# Substitutions in an antibody Fv directed at dephospho-CoA kinase

The target is dephospho-CoA kinase from an Omnitrophica bacterium.

Target sequence: MPTVALTGPLGGGKTTVLNLLKKKGASVYDVDKVIHSYYRDKSSYVYREIKKIFPQVITSRGSILRKKLREVVFNNRRELKKLERIVHPVIMKDLRKWIKNSRGKRKIYVAEVPLLFEKKLHILFDKVVFVYAPKQVILRRVKEKFGLSTPQALSFLSLNQKVKEKIKRSDFVIRNGGSLEDLKAKVDYLWENLLSPKKRGG

Starting Fv, numbered sequentially along each chain: VH: EVQLVQSGAEVKKPGESLKISCRGSGYTSTSDYIGWVRQMPGKGLEWMGIIDLRYSDTRYSPSFQGQVTISADKSINTAYLQWSSLKASDTAMYYCARMTDGKYRGVDYFEYWGQGTLVTVSS VL: DIQMTQSPSSLSASVGDRVTITCRASQSVGFFLNWYQQKPGKTPKLLIYAVSRLQSGVPSRFSGSGSGTDFTLTISSLQPEDFATYYCQQFIYEDDISFGQGTKVEIK

Modelled complex:
Amino acid sequence: MPTVALTGPLGGGKTTVLNLLKKKGASVYDVDKVIHSYYRDKSSYVYREIKKIFPQVITSRGSILRKKLREVVFNNRRELKKLERIVHPVIMKDLRKWIKNSRGKRKIYVAEVPLLFEKKLHILFDKVVFVYAPKQVILRRVKEKFGLSTPQALSFLSLNQKVKEKIKRSDFVIRNGGSLEDLKAKVDYLWENLLSPKKRGG
Amino acid sequence: EVQLVQSGAEVKKPGESLKISCRGSGYTSTSDYIGWVRQMPGKGLEWMGIIDLRYSDTRYSPSFQGQVTISADKSINTAYLQWSSLKASDTAMYYCARMTDGKYRGVDYFEYWGQGTLVTVSS
Amino acid sequence: DIQMTQSPSSLSASVGDRVTITCRASQSVGFFLNWYQQKPGKTPKLLIYAVSRLQSGVPSRFSGSGSGTDFTLTISSLQPEDFATYYCQQFIYEDDISFGQGTKVEIK
């Protein structure tokens, strides 16, 4: 059974696809959930380093305020790099272990991997699935979800670079510009192809 | 059954304006994209641009950016191709085509084509 | 802008011949490559999508192969109704669409 990387621009619908694949029986790696579990675990390396470097995001009860942490790193490359240096090595080590545990299993393993191609992590997986939506759809979703102005949303979307190149390098592409029902149908087709990796051709 | 019906042939003089139409009917797929393709006499197919009827979000080929206007009226499932000032070099067959948002590996293609609109521009 | 170059520009072949048409992209298009057939005086018709997948109703004598930058359309046994112009098309993204210049197939 293949190990699958799920990637794509922010606002493209990756998490929805991941959840649909989980419902079909995939073992999933949700980067956001794993990171959040480290934030809640006060004994974790990630928690301790965030408390040390970003004390302003810690409540009096010791909780990490995710919204405030996001605000600190928004449009601030220096602060974002500090956070990435804490989180990224831990996530990569955990992801590699998760992939290793997938070997020889009769179950499909799917990981949502941000910056898959930029970090050259695609080599760890058997298949790459790229999920995206048209730019205008993403723009509307990002503005609504994060309460951004048009200029802020456009700046945010500038981080979604090289979409055409990533499409060309992917084994499967899902355009999520329609209804949820349309998305479910595309995920059904993807699932069948992952279970039965037959040759292309009619 | 998906059908694309284009407006009839046009005979125009240089400098005149023109708006031709492409009306869709039948199966409503996941894709609301209509592309426009030019074919000059004796020549090949040239992609001009594409429009998402849901949002009137238009993309143009670099060769046609600023040369034509692509627009839509979603309420009547119609796309338009428009010139503000025709040139003799605009003499061509113009096709509309509906994009199919492909399920196989996310590959898109023009599955349904209109019958074409012949535009003749001569003094 | 991705240039699609077909070879040959035209050819003449006899009924029953094996015909091969090539399409070369100026940069990789992956598997986002389609083929269209246009008979004289008719609208274009989708023939093959995703390099090698036949559209419904297309005879099995048509096949496609290739990847990346180099693609081939093959007609294993040319029939009289195959007299047409054939176009490759890259369609990676909604603003990145281009056709090859076409290959005219004449029966003679």

All structures and binding outcomes described here are computational predictions, and none has been measured experimentally.

## Trial 1: VH L53P and VL Y93I

Combining VH L53P with VL Y93I gives a far better predicted binder than the starting design, and the variant becomes the incumbent. In CDR-L3, VL Tyr93 lies against target Tyr132, Val163, Lys164 and Ile167, whereas isoleucine keeps only Lys164. VL Asp95 also loses its salt bridge to that lysine. VH position 53, in CDR-H2, has no persistent contact as either residue. Proline may stiffen that loop, but the contacts do not explain the gain, and neither substitution can be credited alone.

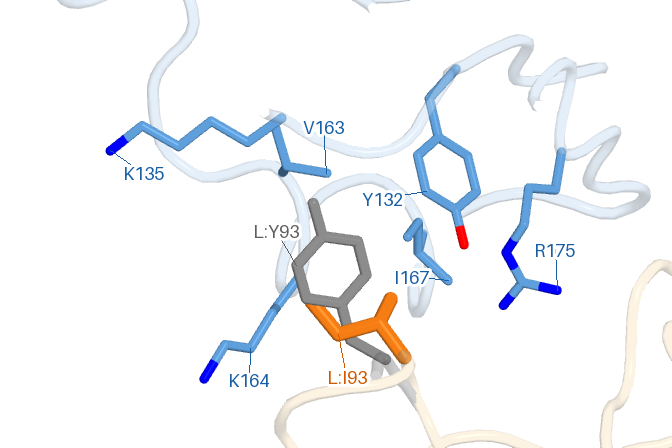
VL Y93I near target Tyr132, Val163, Lys164 and Ile167, with the old side chain in gray, the new in orange and target residues in blue. These views use one predicted model apiece and draw its polar contacts as dashes; the text goes by what most predictions agree on, which may be fewer bonds.

## Trial 2: VH D32S

VH D32S is predicted to boost binding and is carried forward. Neither aspartate nor serine at this CDR-H1 position engages the target consistently, so the effect is probably indirect. VH Thr30 gains a hydrogen bond to the backbone of target Ser179, and the backbone of VH Thr100 bonds to target Arg175. Less favorably, VH Lys103 draws away from target Tyr189, and VH Asp101 approaches the like-charged target Asp182.

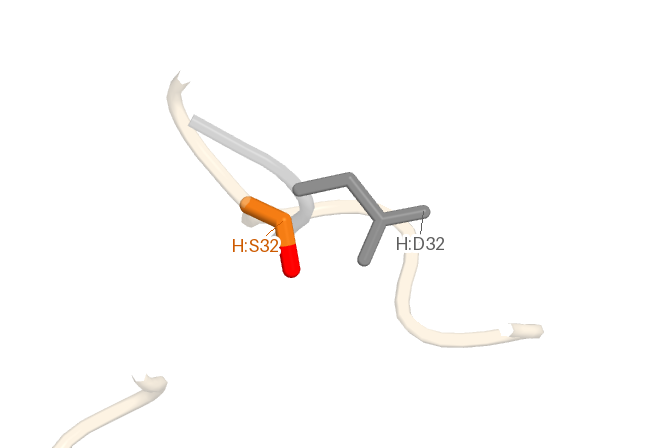
VH D32S, with no target residue close enough to be drawn.

## Trial 3: VH K103A

With VH K103A, the Fv is a poorer predicted binder, and the incumbent stands. Lysine and alanine at this CDR-H3 position both merely graze target Tyr189. Elsewhere, VL Glu94 gains a hydrogen bond to target Tyr132, but VH Tyr104 leaves target Tyr189, and the hydrogen bonds from VH Gly106 to target Val173 and from VH Thr30 to target Ser179 disappear. The lysine may therefore help to position its loop.

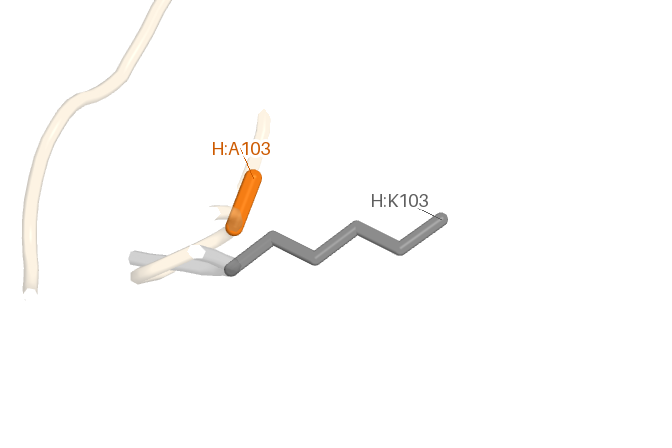
VH K103A, with no target residue within drawing range.

## Trial 4: VH Y104N and VL F32S

Together, VH Y104N and VL F32S are predicted to diminish binding sharply and are rejected. In the incumbent, VH Tyr104 rests on target Tyr189, and VL Phe32, in CDR-L1, covers target Ile167. The variant cannot be placed reliably on the target, so its contacts are unknown. Exchanging aromatic rings for small polar groups plausibly costs nonpolar burial, although either substitution could be responsible.

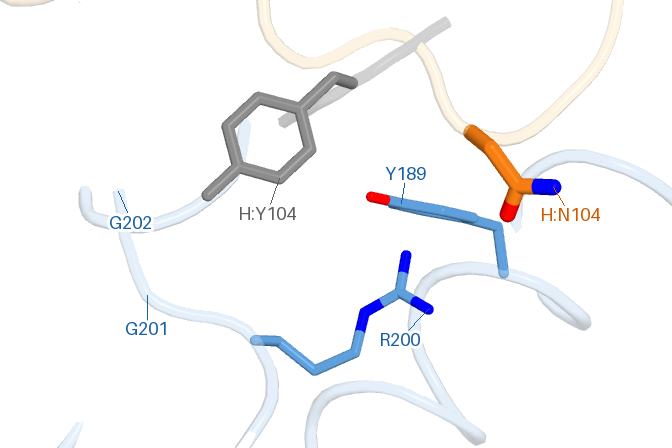
VH Y104N laid onto the earlier design's pose, near target Tyr189 and Arg200.

## Trial 5: VH D57E and VH M99A

The variant carrying VH D57E and VH M99A is a much poorer predicted binder and is set aside. VH Asp57, in CDR-H2, sits against target Gln136, while the longer glutamate only skims target residues 134 to 136. VH Met99 brushes target Arg175, a contact alanine does not keep. VH Tyr33 now engages that arginine and VH Tyr55 bonds to the backbone of target Gly177, but VH Tyr55 leaves target Arg140 and VH Thr30 releases target Ser179. These shifts suggest that the VH loops settle differently.

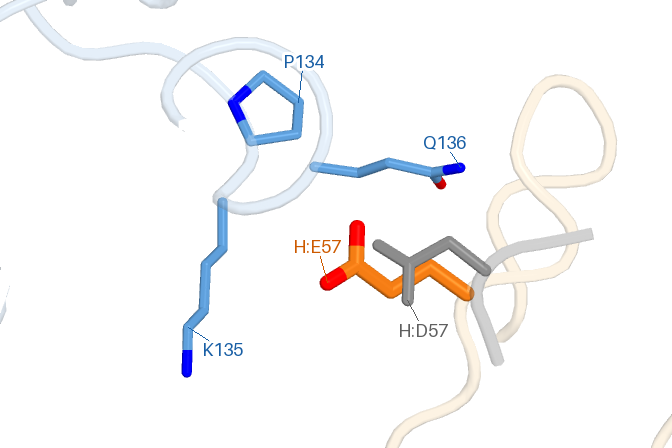
VH D57E beside target Pro134, Lys135 and Gln136.

## Trial 6: VH S31D and VL I92M

Predicted binding falls steeply with VH S31D and VL I92M, so neither is kept. Where VH Ser31 makes only light contact, aspartate forms a salt bridge with target Arg175 and lies against target Gly177, while the VH Thr100 backbone loses its bond to that arginine. VL Ile92 spans target Lys164, Ile167 and Lys168 on one helix, but methionine retains only Lys168. The branched isoleucine may fit this surface better, and the new salt bridge does not rescue the pair.

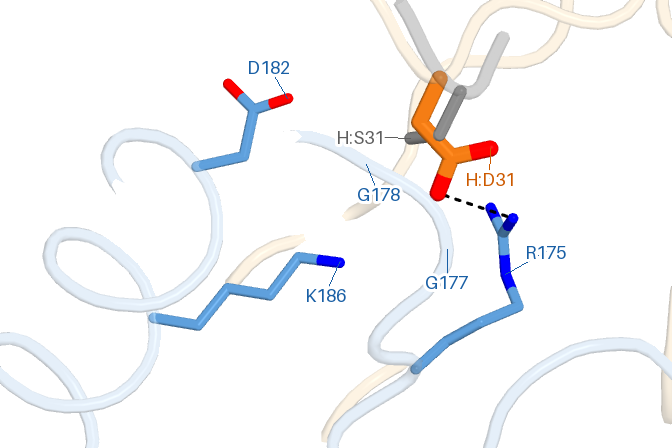
VH S31D near target Arg175, Gly177, Gly178 and Asp182.

## Trial 7: VH D101T and VH Y104F

VH D101T with VH Y104F yields a better predicted binder, which replaces the incumbent. VH Asp101 forms salt bridges with target Arg175 and Lys186 but lies close to target Asp182. Threonine gives up the bridges and rests against Lys186, perhaps profitably because the repulsion also goes. VH Phe104 leaves target Tyr189 and only grazes target Asn193, while VH Lys103 takes up Tyr189 and bonds to Asn193 through its backbone. VH Ser31 gains a hydrogen bond to target Asp182, although those from VH Thr30 and VH Thr100 lapse. The share of each substitution is unresolved.

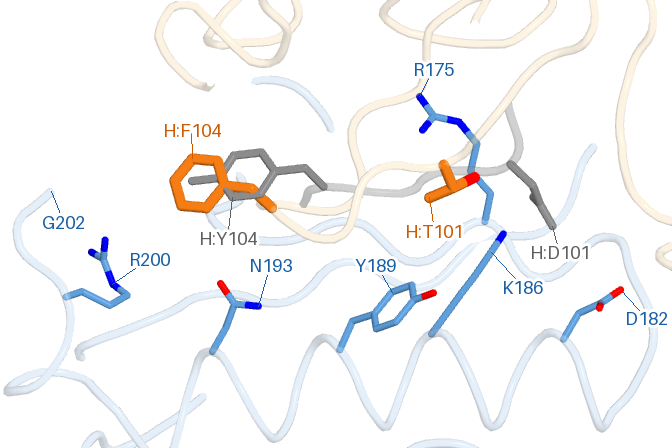
VH D101T and VH Y104F near target Arg175, Asp182, Lys186, Tyr189 and Asn193.

## Trial 8: VH R105F and VH G106Q

Introducing VH R105F and VH G106Q is predicted to diminish binding greatly, and the incumbent is retained. VH Arg105 bonds to the backbone of target Asp171 and pairs its own backbone with that of target Val173, in a strand that VH Gly106 lightly contacts. No dependable complex emerges for the variant. Phenylalanine lacks arginine's side-chain hydrogen-bond donors, and glutamine may crowd the strand.

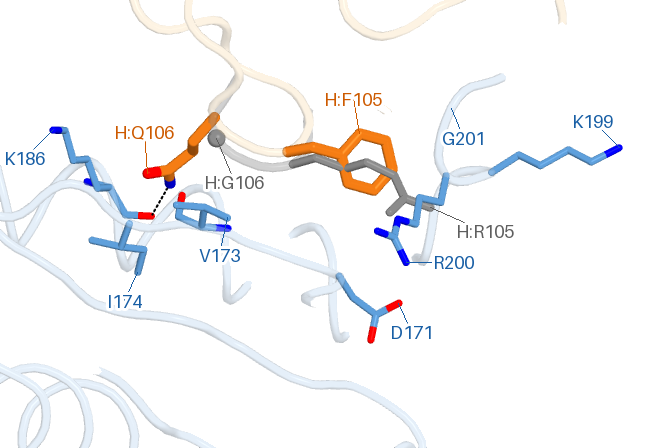
VH R105F and VH G106Q near target Asp171, Val173 and Ile174.

## Trial 9: VH Y33R and VH R59D

VH Y33R and VH R59D leave predicted binding essentially unchanged and are not adopted. VH position 33 remains in slight contact with target Pro134, with arginine also brushing target Gly177, and VH position 59 stays at the fringe of target Gln136. VH Thr101 gains contact with target Tyr189 and VH Arg105 with target Asp171, while VH Tyr55 leaves target Val137. The substituted sites may be peripheral enough to tolerate altered charge, or their effects may cancel.

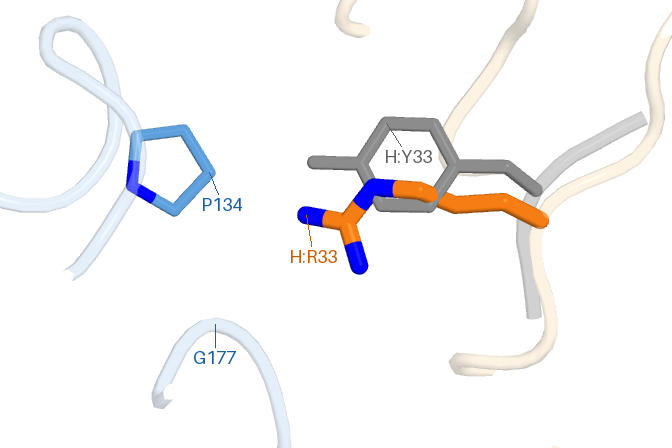
VH Y33R near target Pro134 and Gly177.

## Trial 10: VL F32N

VL F32N alone makes a far poorer predicted binder and is discarded. The phenylalanine ring covers target Ile167 and Val173, whereas asparagine only skims Ile167 and Lys168. Despite a restored salt bridge from VL Asp95 to target Lys164, the disturbance spreads: VH Tyr55 shifts from target Arg140 to Gln136, VH Thr101 leaves target Lys186, and VL Glu94 leaves target Pro134. This patch appears to need a large hydrophobic partner, consistent with the result for serine in trial 4.

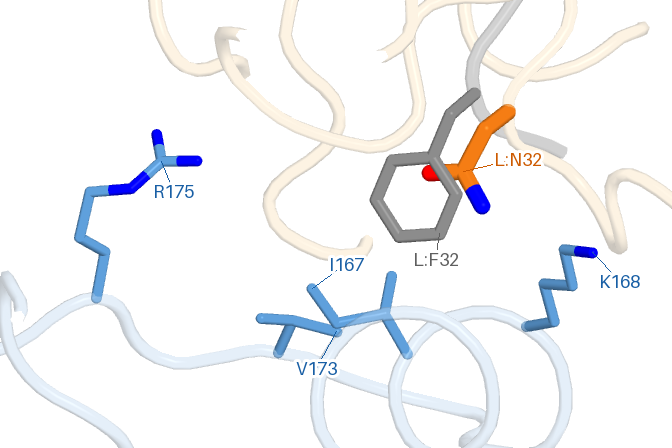
VL F32N beside target Ile167, Lys168 and Val173.

## Trial 11: VH Y55F and VL I92V

Although conservative, VH Y55F and VL I92V are together predicted to diminish binding markedly, and the incumbent remains. VH Tyr55 contacts target Val137 and Arg140, but phenylalanine keeps only Val137. VL Val92, like methionine earlier, holds target Lys168 while losing Lys164 and Ile167. VL Phe31 also leaves target Ser170, and VL Glu94 leaves target Pro134. The recurring loss suggests that isoleucine's shape matters, though the missing tyrosine hydroxyl may contribute.

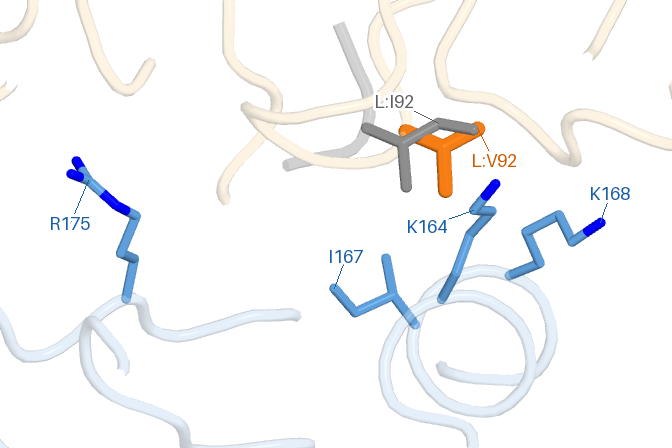
VL I92V beside target Lys164, Ile167 and Lys168.

## Trial 12: VH R105I and VL I93Y

Pairing VH R105I with the reversion VL I93Y produces a much poorer predicted binder, which is dropped. In the incumbent, VH Arg105 bonds to the backbone of target Asp171 and Val173, and VL Ile93 contacts target Tyr132 and Lys164. The variant's position on the target is uncertain. Since the starting design docks with VL Tyr93, suspicion falls on the loss of arginine, but the reversion also undoes part of an earlier favorable pair.

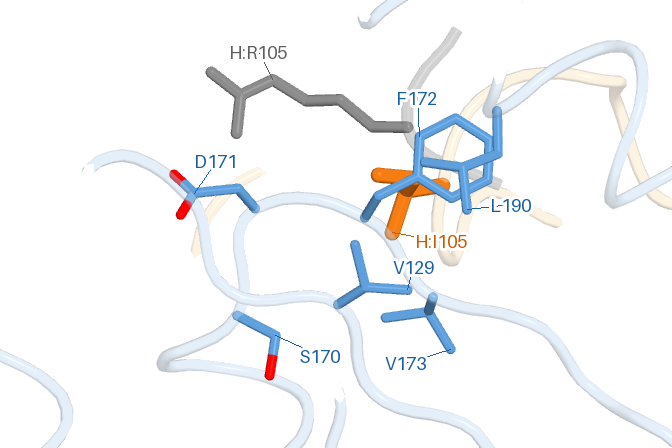
VH R105I laid onto the earlier design's pose, near target Asp171, Phe172 and Val173.

## Trial 13: VH F104Q and VH D108F

Binding is predicted to diminish with VH F104Q and VH D108F, and neither is carried forward. Glutamine at VH position 104 grazes target Asn193 much as phenylalanine does. The clearer change is at VH position 108, where a salt bridge to target Arg175 gives way to a ring lying against Arg175 and Tyr132. Charge pairing may suit this arginine better than nonpolar contact, though that substitution is not tested alone.

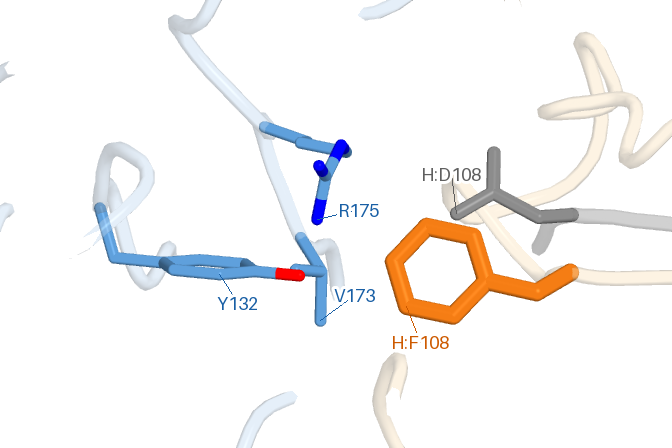
VH D108F near target Tyr132, Val173 and Arg175.

## Trial 14: VL G30Y and VL F91Q

The Fv bearing VL G30Y and VL F91Q is a far poorer predicted binder and does not displace the incumbent. VL Gly30 only brushes target Lys168, as VL Phe91 does target Arg175, and the variant has no trustworthy docked arrangement. Such slight contacts do not explain the loss. Glycine may permit a necessary CDR-L1 conformation, or phenylalanine may support the neighboring loops.

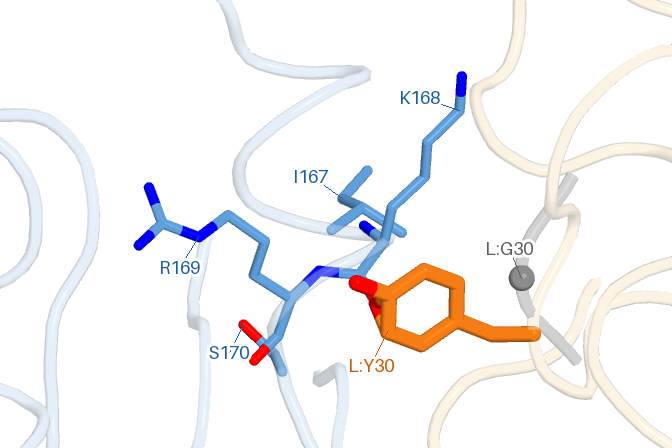
VL G30Y near target Ile167, Lys168, Arg169 and Ser170.

## Trial 15: VH Y33V and VH G106T

VH Y33V and VH G106T are predicted to diminish binding severely and are rejected. VH position 33 trades a faint contact with target Pro134 for one with Arg175. VH Thr106 gains a hydrogen bond to the backbone of target Val173, but VH Arg105 loses its backbone pairing there. The bonds from VH Ser31 to target Asp182 and from VH Arg54 to target Gly177 also vanish. As with glutamine, a side chain at VH position 106 may disturb the loop's fit, although the valine's part is unknown.

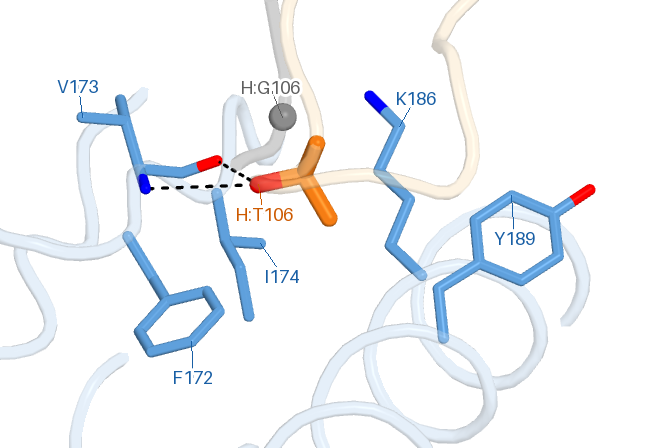
VH G106T near target Phe172, Val173 and Ile174.

## The final design

The best design is the incumbent from trial 7, carrying VH D32S, L53P, D101T and Y104F with VL Y93I. It is a far better predicted binder than the starting Fv, and its interface is modelled with confidence.

Final Fv: VH: EVQLVQSGAEVKKPGESLKISCRGSGYTSTSSYIGWVRQMPGKGLEWMGIIDPRYSDTRYSPSFQGQVTISADKSINTAYLQWSSLKASDTAMYYCARMTTGKFRGVDYFEYWGQGTLVTVSS VL: DIQMTQSPSSLSASVGDRVTITCRASQSVGFFLNWYQQKPGKTPKLLIYAVSRLQSGVPSRFSGSGSGTDFTLTISSLQPEDFATYYCQQFIIEDDISFGQGTKVEIK

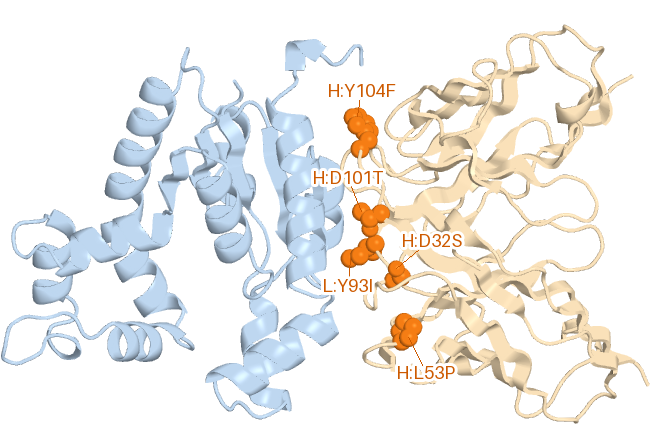
The final complex, with the target in pale blue, the binder in pale orange and side chains that differ from the start as orange spheres.

## What the target asks of a binder

The predictions favor hydrophobic cover from VL across the target's Lys164 to Lys168 helix and neighboring Val173. The best-isolated requirement is a large nonpolar side chain at VL Phe32. Isoleucines at VL positions 92 and 93 are also favored, on evidence from paired substitutions.

Along the target's Asp171 to Arg175 stretch, the favored arrangement has VH Arg105 bonding to the backbone, glycine at VH position 106, and VH Asp108 countering Arg175. Against the target's Asp182 to Asn193 helix, the predictions prefer neutral polar VH Ser31 and Thr101 together with the long VH Lys103, and serine rather than aspartate at VH position 32. In CDR-H2, they support keeping VH Tyr55 against target Val137 and Arg140, and VH Asp57 against target Gln136.

The changes to avoid, by these predictions, are small polar residues at VL position 32, hydrophobic replacements for VH Arg105, added bulk at VH Gly106 or VL Gly30, and new polar bonds gained at the expense of existing fit. Most of these cautions rest on paired substitutions, and all await experimental testing.